Substitutions in a nanobody against a Barrientosiimonas acetyltransferase

The target is a GNAT family acetyltransferase from Barrientosiimonas, possibly one domain of the full protein.

Target sequence: MSDVTPTPDAAVRTARVTDAPDMGVLQAQAWHHDYSGTLPQDVLAELSPDLFTATWQASLQDPPSTVHRALVATEADRVVGLAAIGPTDEPGVGELLVLTVDPSARRRGHGSRLLNAAVDTLRANDFREIRAWVPATDEQTRTFLQAAGVAPDGAFRDRELGSSPDLLREVRLVAGIVDE

Starting nanobody, numbered sequentially along the chain rather than by an antibody scheme: EVQLVESGGGLVQPGGSLRLSCAASGVTFSNGSMGWFRQAPGKGREFVATHPAYSAGGRTNYADSVKGRFTISRDNAGNSVYLQMNSLRAEDTAVYYCLFRIFSDLPNGDINDYWGQGTQVTVSS

Predicted structure:
Amino acid sequence: MSDVTPTPDAAVRTARVTDAPDMGVLQAQAWHHDYSGTLPQDVLAELSPDLFTATWQASLQDPPSTVHRALVATEADRVVGLAAIGPTDEPGVGELLVLTVDPSARRRGHGSRLLNAAVDTLRANDFREIRAWVPATDEQTRTFLQAAGVAPDGAFRDRELGSSPDLLREVRLVAGIVDE
Amino acid sequence: EVQLVESGGGLVQPGGSLRLSCAASGVTFSNGSMGWFRQAPGKGREFVATHPAYSAGGRTNYADSVKGRFTISRDNAGNSVYLQMNSLRAEDTAVYYCLFRIFSDLPNGDINDYWGQGTQVTVSS
Repeated sequence: MSDVTPTPDAAVRTARVTDAPDMGVLQAQAWHHDYSGTLPQDVLAELSPDLFTATWQASLQDPPSTVHRALVATEADRVVGLAAIGPTDEPGVGELLVLTVDPSARRRGHGSRLLNAAVDTLRANDFREIRAWVPATDEQTRTFLQAAGVAPDGAFRDRELGSSPDLLREVRLVAGIVDE
Repeated sequence: EVQLVESGGGLVQPGGSLRLSCAASGVTFSNGSMGWFRQAPGKGREFVATHPAYSAGGRTNYADSVKGRFTISRDNAGNSVYLQMNSLRAEDTAVYYCLFRIFSDLPNGDINDYWGQGTQVTVSS
């Protein structure tokens, strides 16, 4: 057991609109931390706390569907992680849209609690499968998801971003979520 | 679907000026940033300038090589972006591409870049 001391006040809950500023700061910090080697600098320069705050405020006030859900992980009321889920165009298949933990709060179980809550929420809405798209170069996220049973299915997609000379490849990870 | 159409390219003498335009259609453009990139023959695609999404605030940004010579602007609806290019130099010769960059309306952090077909700018005496 490498996780010696779980945080005593750790929780996961549905995000509130009032969380949006904290979520925006968190996501900007994590993206700059995690993707500075993957995303072009012209893209990174636009990933600000204000951008993410505005996006969260809009989606939390007016969710795109009744099955979209945003979740936050907290330590003593501080937001230290976030996730979002939604449907796909394939019936019964949900998507983990984002899963991000504050770099300073990692390896304390927040990612697992967020993923478990995301799966539980999809299951409660009769989804049979969860999918996630992850940059091929993001070994940490791919390893985390695979250890949790969310494994590559062989699908990939390529994105052309900014000044990058190469396409950004993402791989799809999937898991069935109906049996227990 | 997002469609971007550039115009205003052409042949111009050193020291001259051109104004590029890019008209966008498809989705709500106030949620995305718009900008210009360029690619000279045999080189990679180079950032030139961006105008921020109206919903996110922020400031215009320029590559060092064009600061003080180029000015980006955007119409009130955010559907068109312009690049005023003054004091043109031979090294500005390139195909200029319009960019629309959207950070998903959903809070998943997806980044999508959409590109026009490009317009040729040639600076030659």

All structures and binding effects here come from computation, not measurement.

The first step makes S33G, G109D and D110T in the starting design, the initial reference. Ser33 in CDR1 hydrogen-bonds to target Glu46. In CDR3, Gly109 grazes target Gln27, Trp31 and Phe52, and Asp110 sits near the like charge of target Glu170. The predicted effect is strongly negative, and the variant cannot be placed reliably. Losing the serine's hydrogen bond and putting a charge beside aromatic rings may outweigh any relief of repulsion.

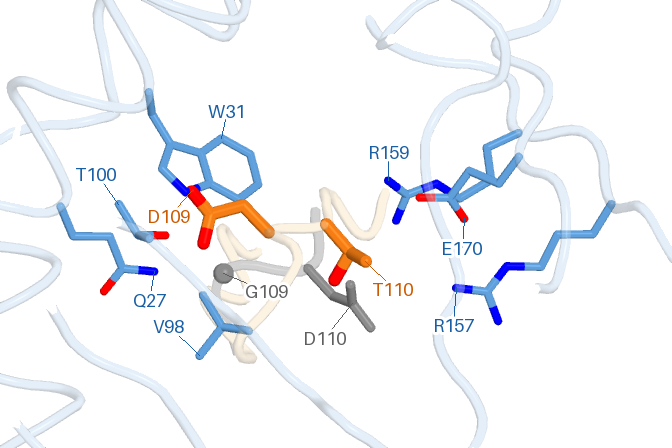
G109D and D110T overlaid on the reference pose near target Gln27, Trp31 and Glu170, with old side chains gray, new ones orange and target residues blue. The close-ups each come from a single predicted structure, whose polar contacts are dashed; the text counts only contacts that most of the models share.

Next come T50Y in CDR2 and I111P and D113N in CDR3. Thr50 only brushes target Glu46. Ile111 packs against target Trp31, Leu47 and Leu161 and forms a backbone hydrogen bond with Arg159, while Asp113 touches target Leu161 and hydrogen-bonds to the Gly162 backbone. This variant is predicted to bind much worse, with no dependable pose. Proline is a plausible cause, since it restricts the backbone and lacks an amide hydrogen, but the other substitutions may contribute.

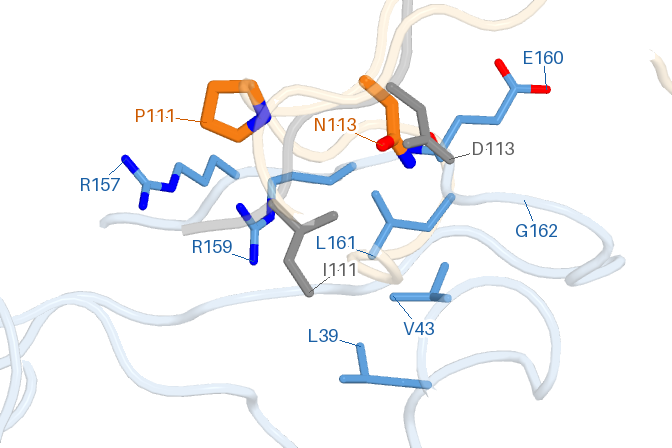
I111P and D113N overlaid on the reference pose beside target Arg159, Leu161 and Gly162.

S33G is then paired with D113E, altering the binder's hydrogen-bonding partners for target Glu46 and Gly162. The pair is computed to be unfavorable, and the binding geometry is uncertain. Glycine has no hydroxyl to offer, and glutamate, though still acidic, may reach too far for the backbone contact.

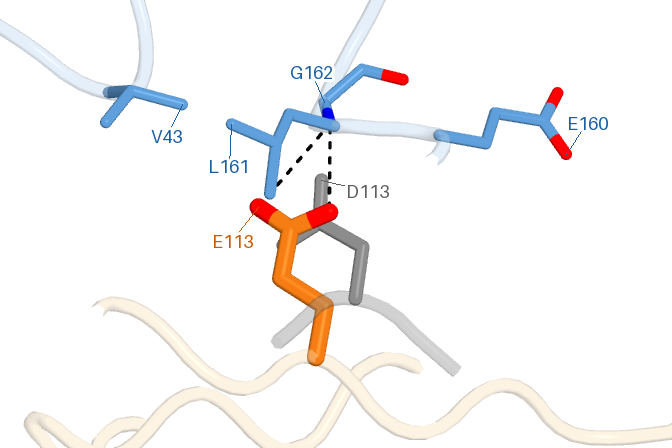
D113E with target Val43, Glu160, Leu161 and Gly162.

G109F alone adds a ring where glycine has only glancing contact with target Gln27, Trp31 and Phe52. It is predicted to boost binding and becomes the reference. Phe109 settles against target Trp31, Leu47, Leu51 and Phe52, although binder Ala56 loses target Leu51 and binder Ile111 loses target Trp31. Covering hydrophobic surface that glycine leaves open probably more than repays those losses.

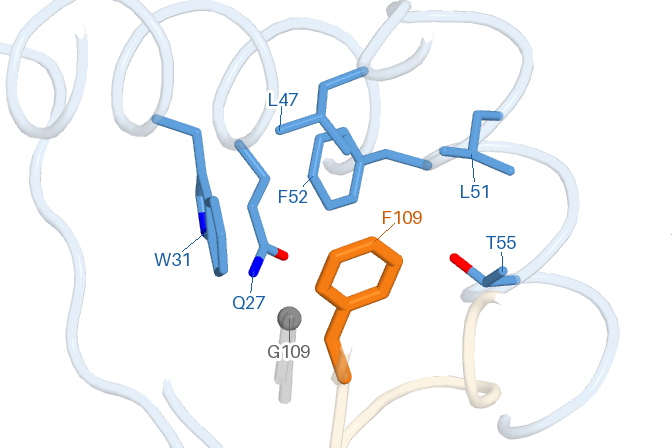
G109F among target Trp31, Leu47, Leu51 and Phe52.

The following step combines S30I, N108G and F109M. Ser30 in CDR1 has no lasting contact, Asn108 in CDR3 rests on target Leu97, and Phe109 occupies the hydrophobic patch just described. The result is predicted to bind worse. Ile30 remains out of contact, Gly108 only skims the surface, and Met109 lies against target Phe52 and Thr55. Binder Ala56 and Ile111 recover their lost contacts and Ile111 adds target Val43, but this apparently cannot offset the thinner packing at 108 and 109.

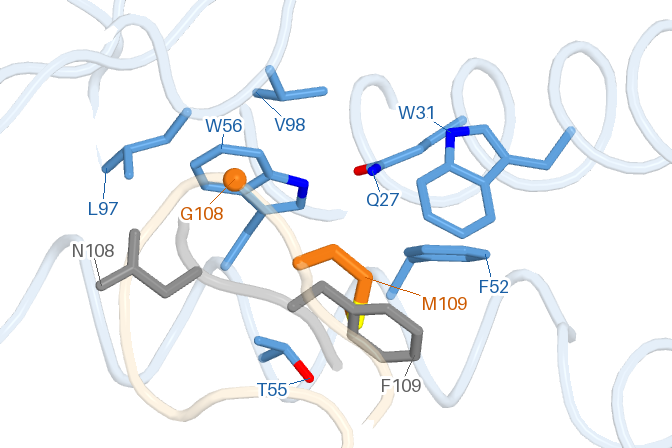
F109M and N108G near target Trp31, Phe52, Thr55 and Leu97.

A56S in CDR2 and I102D in CDR3 replace residues that have no steady hold on the target in the reference. The predicted effect is positive, and both are kept. Ser56 touches target Leu51, while Asp102 makes no lasting contact. Binder Leu106 gains target Trp31, Leu47 and Leu51, and binder Phe109 leaves Leu47, Leu51 and Phe52 to lie against target Trp31, Tyr35 and Pro135, with a backbone hydrogen bond to Arg159. The benefit may lie in this rearrangement of CDR3, though the contacts do not show which substitution drives it.

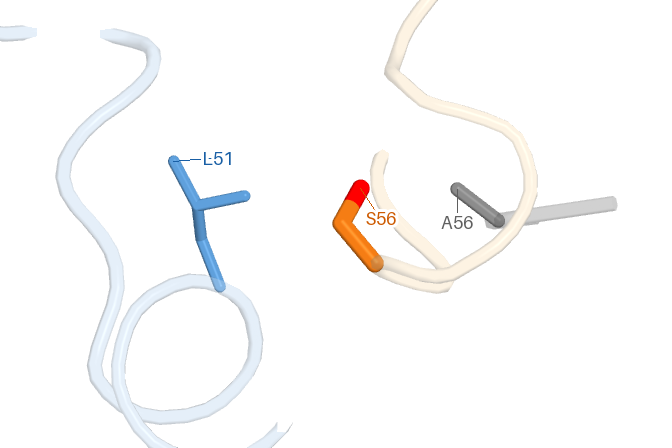
A56S beside target Leu51.

S33M and I111L follow. Ser33 supplies its hydrogen bond to target Glu46, and Ile111 packs against target Leu47 and Leu161 while its backbone bonds to Arg159. Together they are predicted to diminish binding sharply. Met33 touches the glutamate without hydrogen-bonding to it, and Leu111 keeps the backbone bond but loses the packing. A carboxylate deprived of its polar partner and a differently branched side chain at 111 are both likely costs.

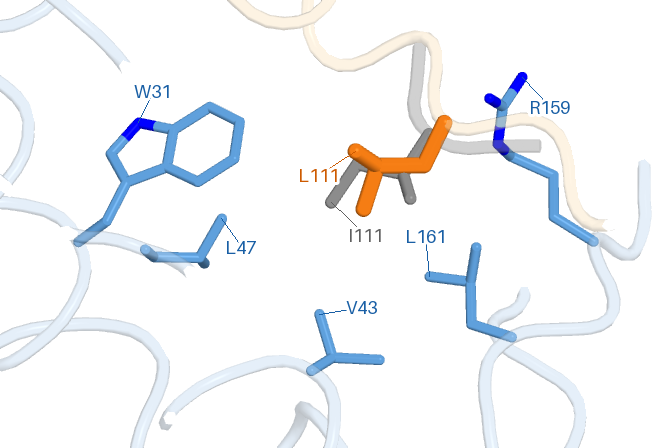
I111L near target Leu47, Arg159 and Leu161.

Another step makes S55K, F109L and I111M. Ser55 in CDR2 grazes target Ala54, Phe109 lies against target Trp31, Tyr35 and Pro135, and Ile111 against target Leu47 and Leu161; both CDR3 residues bond to target Arg159 through the backbone. The set is computed to be unfavorable. Neither Lys55 nor Leu109 holds a steady contact, and Met111 keeps its backbone bond but shifts to target Val43. Hydrophobic character alone seems insufficient here without the right shape.

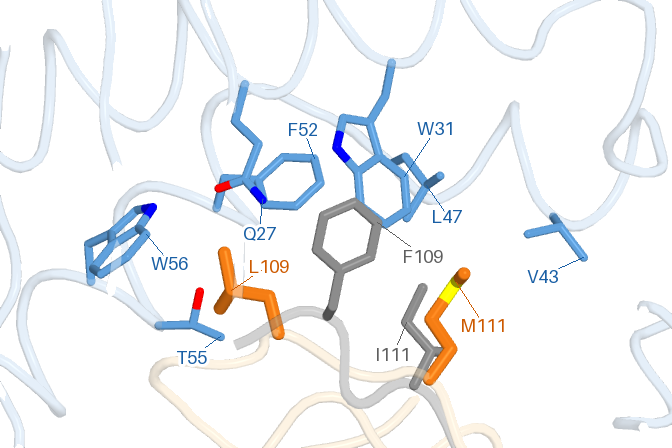
F109L and I111M near target Trp31, Val43 and Leu47, with the reference binder overlaid on the variant's pose.

S55A and R101Y change the lightly engaged Ser55 and a CDR3 arginine that forms salt bridges with target Asp42 and Glu46 and packs against Val43. The predicted effect is heavily negative, and no trustworthy pose emerges. Tyrosine cannot balance the charge of that acidic pair, which makes R101Y the likelier cause, although it is not tested alone.

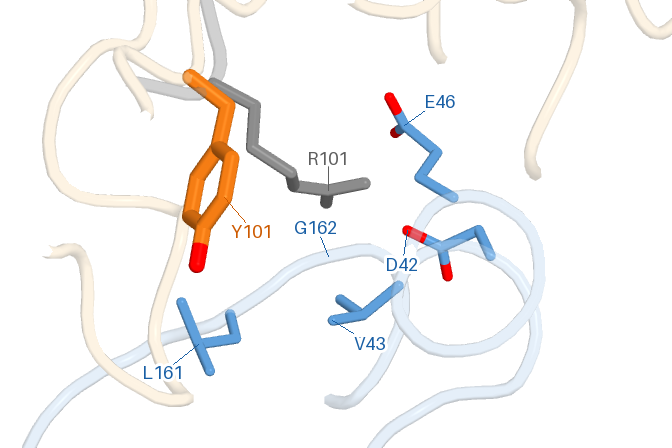
R101Y overlaid on the reference pose beside target Asp42, Val43 and Glu46.

P107Q and N108Y alter neighbors in CDR3. Pro107 packs against target Thr55 and Trp56 and has a backbone hydrogen bond to Gln27, while Asn108 touches target Leu97. The variant is predicted to bind better and takes over as the reference. Gln107 retains the proline's contacts and adds hydrogen bonds to target Ser59 and to both the side chain and backbone of Thr55. Tyr108 spreads across target Trp56, Ala84 and Leu97. An amide facing hydroxyls and a ring facing nonpolar groups both look well matched, even though binder Leu106 loses target Thr55 and binder Ile111 loses target Leu47.

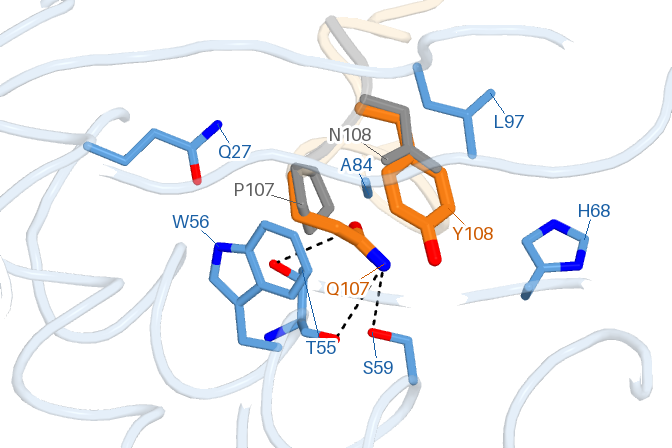
P107Q and N108Y with target Thr55, Trp56, Ser59, Ala84 and Leu97.

Y54R, F103V and F109Y come next. Tyr54 in CDR2 has no persistent contact, and Phe103 in CDR3 covers target Glu46 and Leu51. Phe109 now packs against target Trp31, Tyr35, Pro135, Leu168 and Glu170, still with its backbone bond to Arg159. The combination is predicted to diminish binding. Arg54 finds no partner, and the smaller Val103 keeps only target Leu51. Tyr109 moves to target Gln27, Trp31, Phe52 and Val98 and hydrogen-bonds to Thr100, giving up Arg159. Its hydroxyl may draw the ring away from a better site, though the trimming at 103 could matter as much.

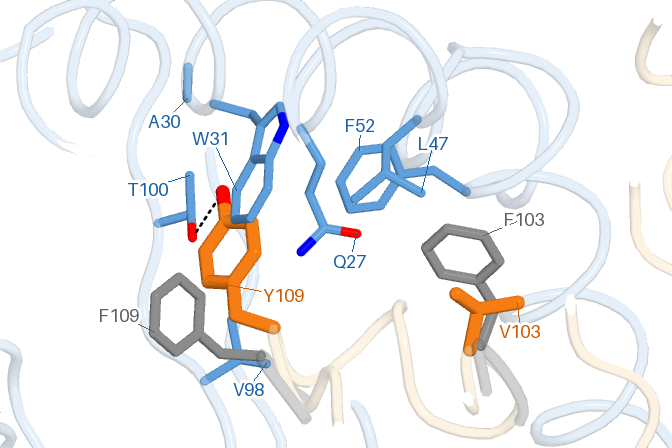
F109Y and F103V near target Trp31, Leu47, Phe52 and Thr100.

G57N alone changes a CDR2 glycine with no steady target contact. Predicted binding is essentially unchanged, so the reference stays. Asn57 touches target Asp50, while binder Phe109 loses target Glu170. The new contact apparently adds too little to matter.

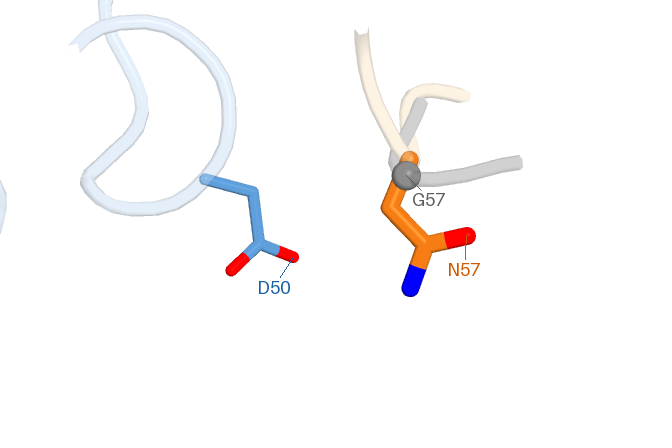
G57N beside target Asp50.

Y54F and Q107F introduce phenylalanine in place of the unengaged Tyr54 and of Gln107, the hydrogen-bonding partner of target Gln27, Thr55 and Ser59. This is computed to be highly unfavorable. Phe54 stays out of contact, and Phe107 packs against target Trp56, Ser59, Ala84 and Leu97 without any of those bonds. Binder Tyr108 loses target Trp56, and binder Leu106 loses target Trp31 and Leu47, the latter regained by binder Ile111. The ring probably sacrifices polar contacts while competing for the surface that Tyr108 uses.

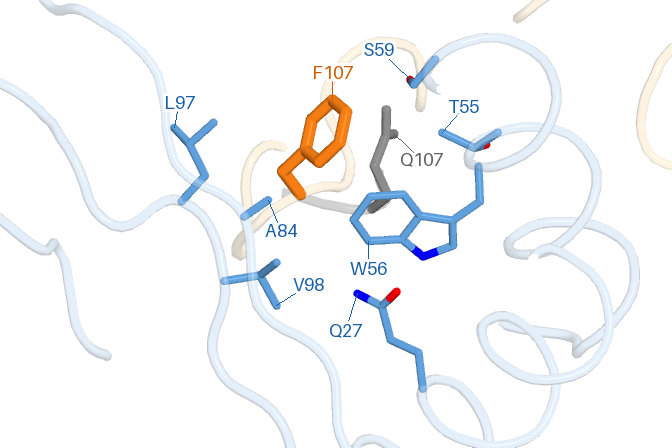
Q107F with target Thr55, Trp56, Ser59, Ala84 and Leu97.

N31I in CDR1 joins A53G and G57P in CDR2, all at positions without lasting target contact. The variant is predicted to bind better, and all three are carried forward. Ile31 packs against target Ala54 and Thr55, Pro57 against target Asp50, Leu51 and Ala54, and binder Phe103 picks up target Leu47. Gly53 remains unengaged. Wider nonpolar coverage of this helix is a likely explanation, perhaps helped by proline stiffening CDR2, but the individual contributions are unresolved.

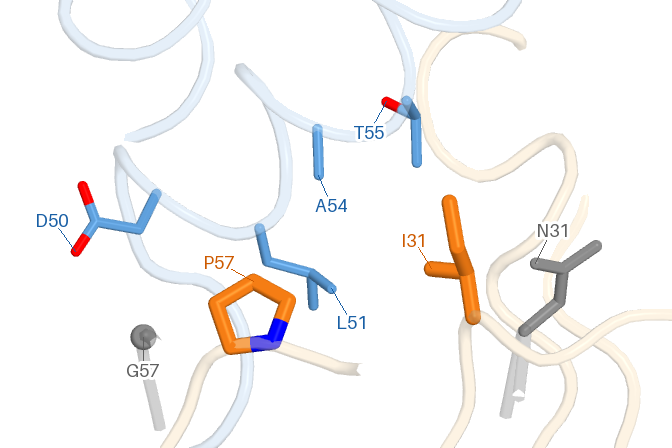
G57P and N31I with target Asp50, Leu51, Ala54 and Thr55.

F109W enlarges the ring that sits among target Trp31, Tyr35, Leu39, Pro135, Leu168 and Glu170, while I111V shortens the residue that touches target Leu161 and bonds to Arg159. The predicted effect is negative. Trp109 keeps its backbone bond to target Arg159 and gains a hydrogen bond to Glu170, but loses Tyr35. Val111 retains target Leu161 and drops its own backbone bond. The larger ring may fit less well, or the valine may loosen the loop.

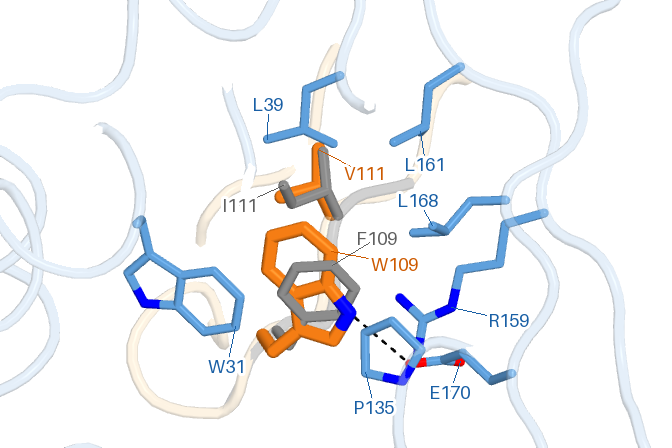
F109W and I111V near target Trp31, Arg159, Leu161 and Glu170.

L106M and F109Q change Leu106, which rests on target Leu47, Leu51 and Phe52, and Phe109 in its largely hydrophobic pocket. The pair is predicted to bind worse. Met106 trades target Leu51 for Trp31. Gln109 hydrogen-bonds to target Trp31 and touches Val98, but leaves most of the pocket and the Arg159 bond behind. Binder Ile31 and Pro57 also slip from target Ala54. A polar amide is probably a poor replacement for the ring, despite added contacts at binder positions 107 and 108.

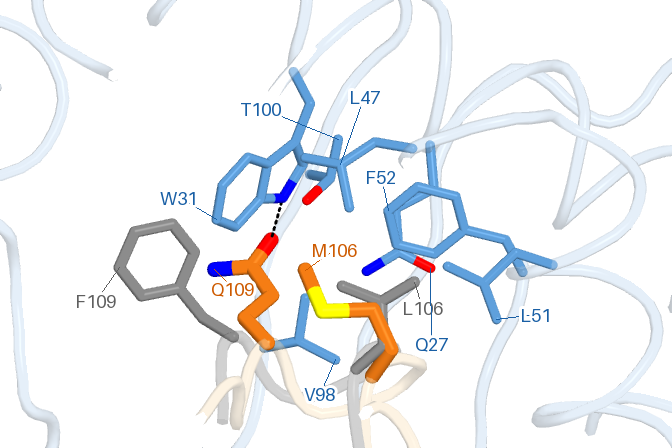
F109Q and L106M near target Trp31, Leu47, Phe52 and Val98.

The best design carries N31I, A53G, A56S, G57P, I102D, P107Q, N108Y and G109F. It is predicted to bind far better than the start, and its interface is modelled with confidence.

Final sequence: EVQLVESGGGLVQPGGSLRLSCAASGVTFSIGSMGWFRQAPGKGREFVATHPGYSSPGRTNYADSVKGRFTISRDNAGNSVYLQMNSLRAEDTAVYYCLFRDFSDLQYFDINDYWGQGTQVTVSS

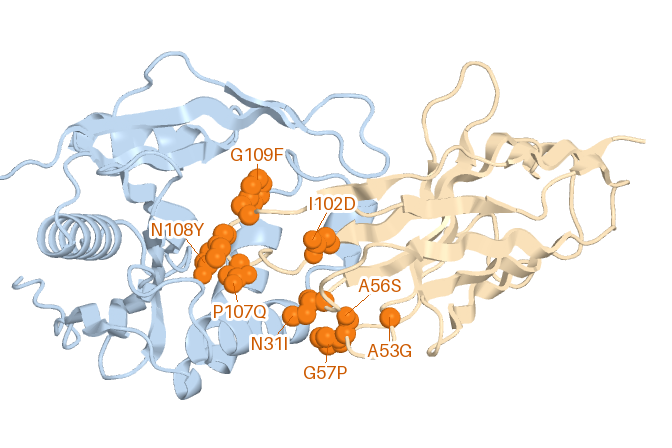
The final complex, with the target pale blue, the binder pale orange and side chains that differ from the start as orange spheres.

The predictions favor a binder that meets target Asp42 and Glu46 with a positive charge at 101 and gives Glu46 a small hydroxyl at 33. They favor an amide at 107 for target Thr55 and Ser59, an aromatic ring at 108 over target Trp56 and Leu97, and phenylalanine at 109 between target Trp31, Tyr35 and Pro135. Nonpolar Ile31, Pro57, Phe103 and Leu106 cover the target's surface from Leu47 to Thr55. Along target residues 159 to 162, the preferred arrangement keeps Ile111, Asp113 and the backbone hydrogen bonds, with binder Asp110 pairing with target Arg159. Framework Phe37, Arg45, Phe47 and Trp115 also make contact but are never varied.

The modelled results argue against removing the polar partners at 33, 101 and 107, or replacing Phe109 or Ile111 even with close relatives. Most of these preferences rest on combined substitutions, and only the gain from G109F is isolated.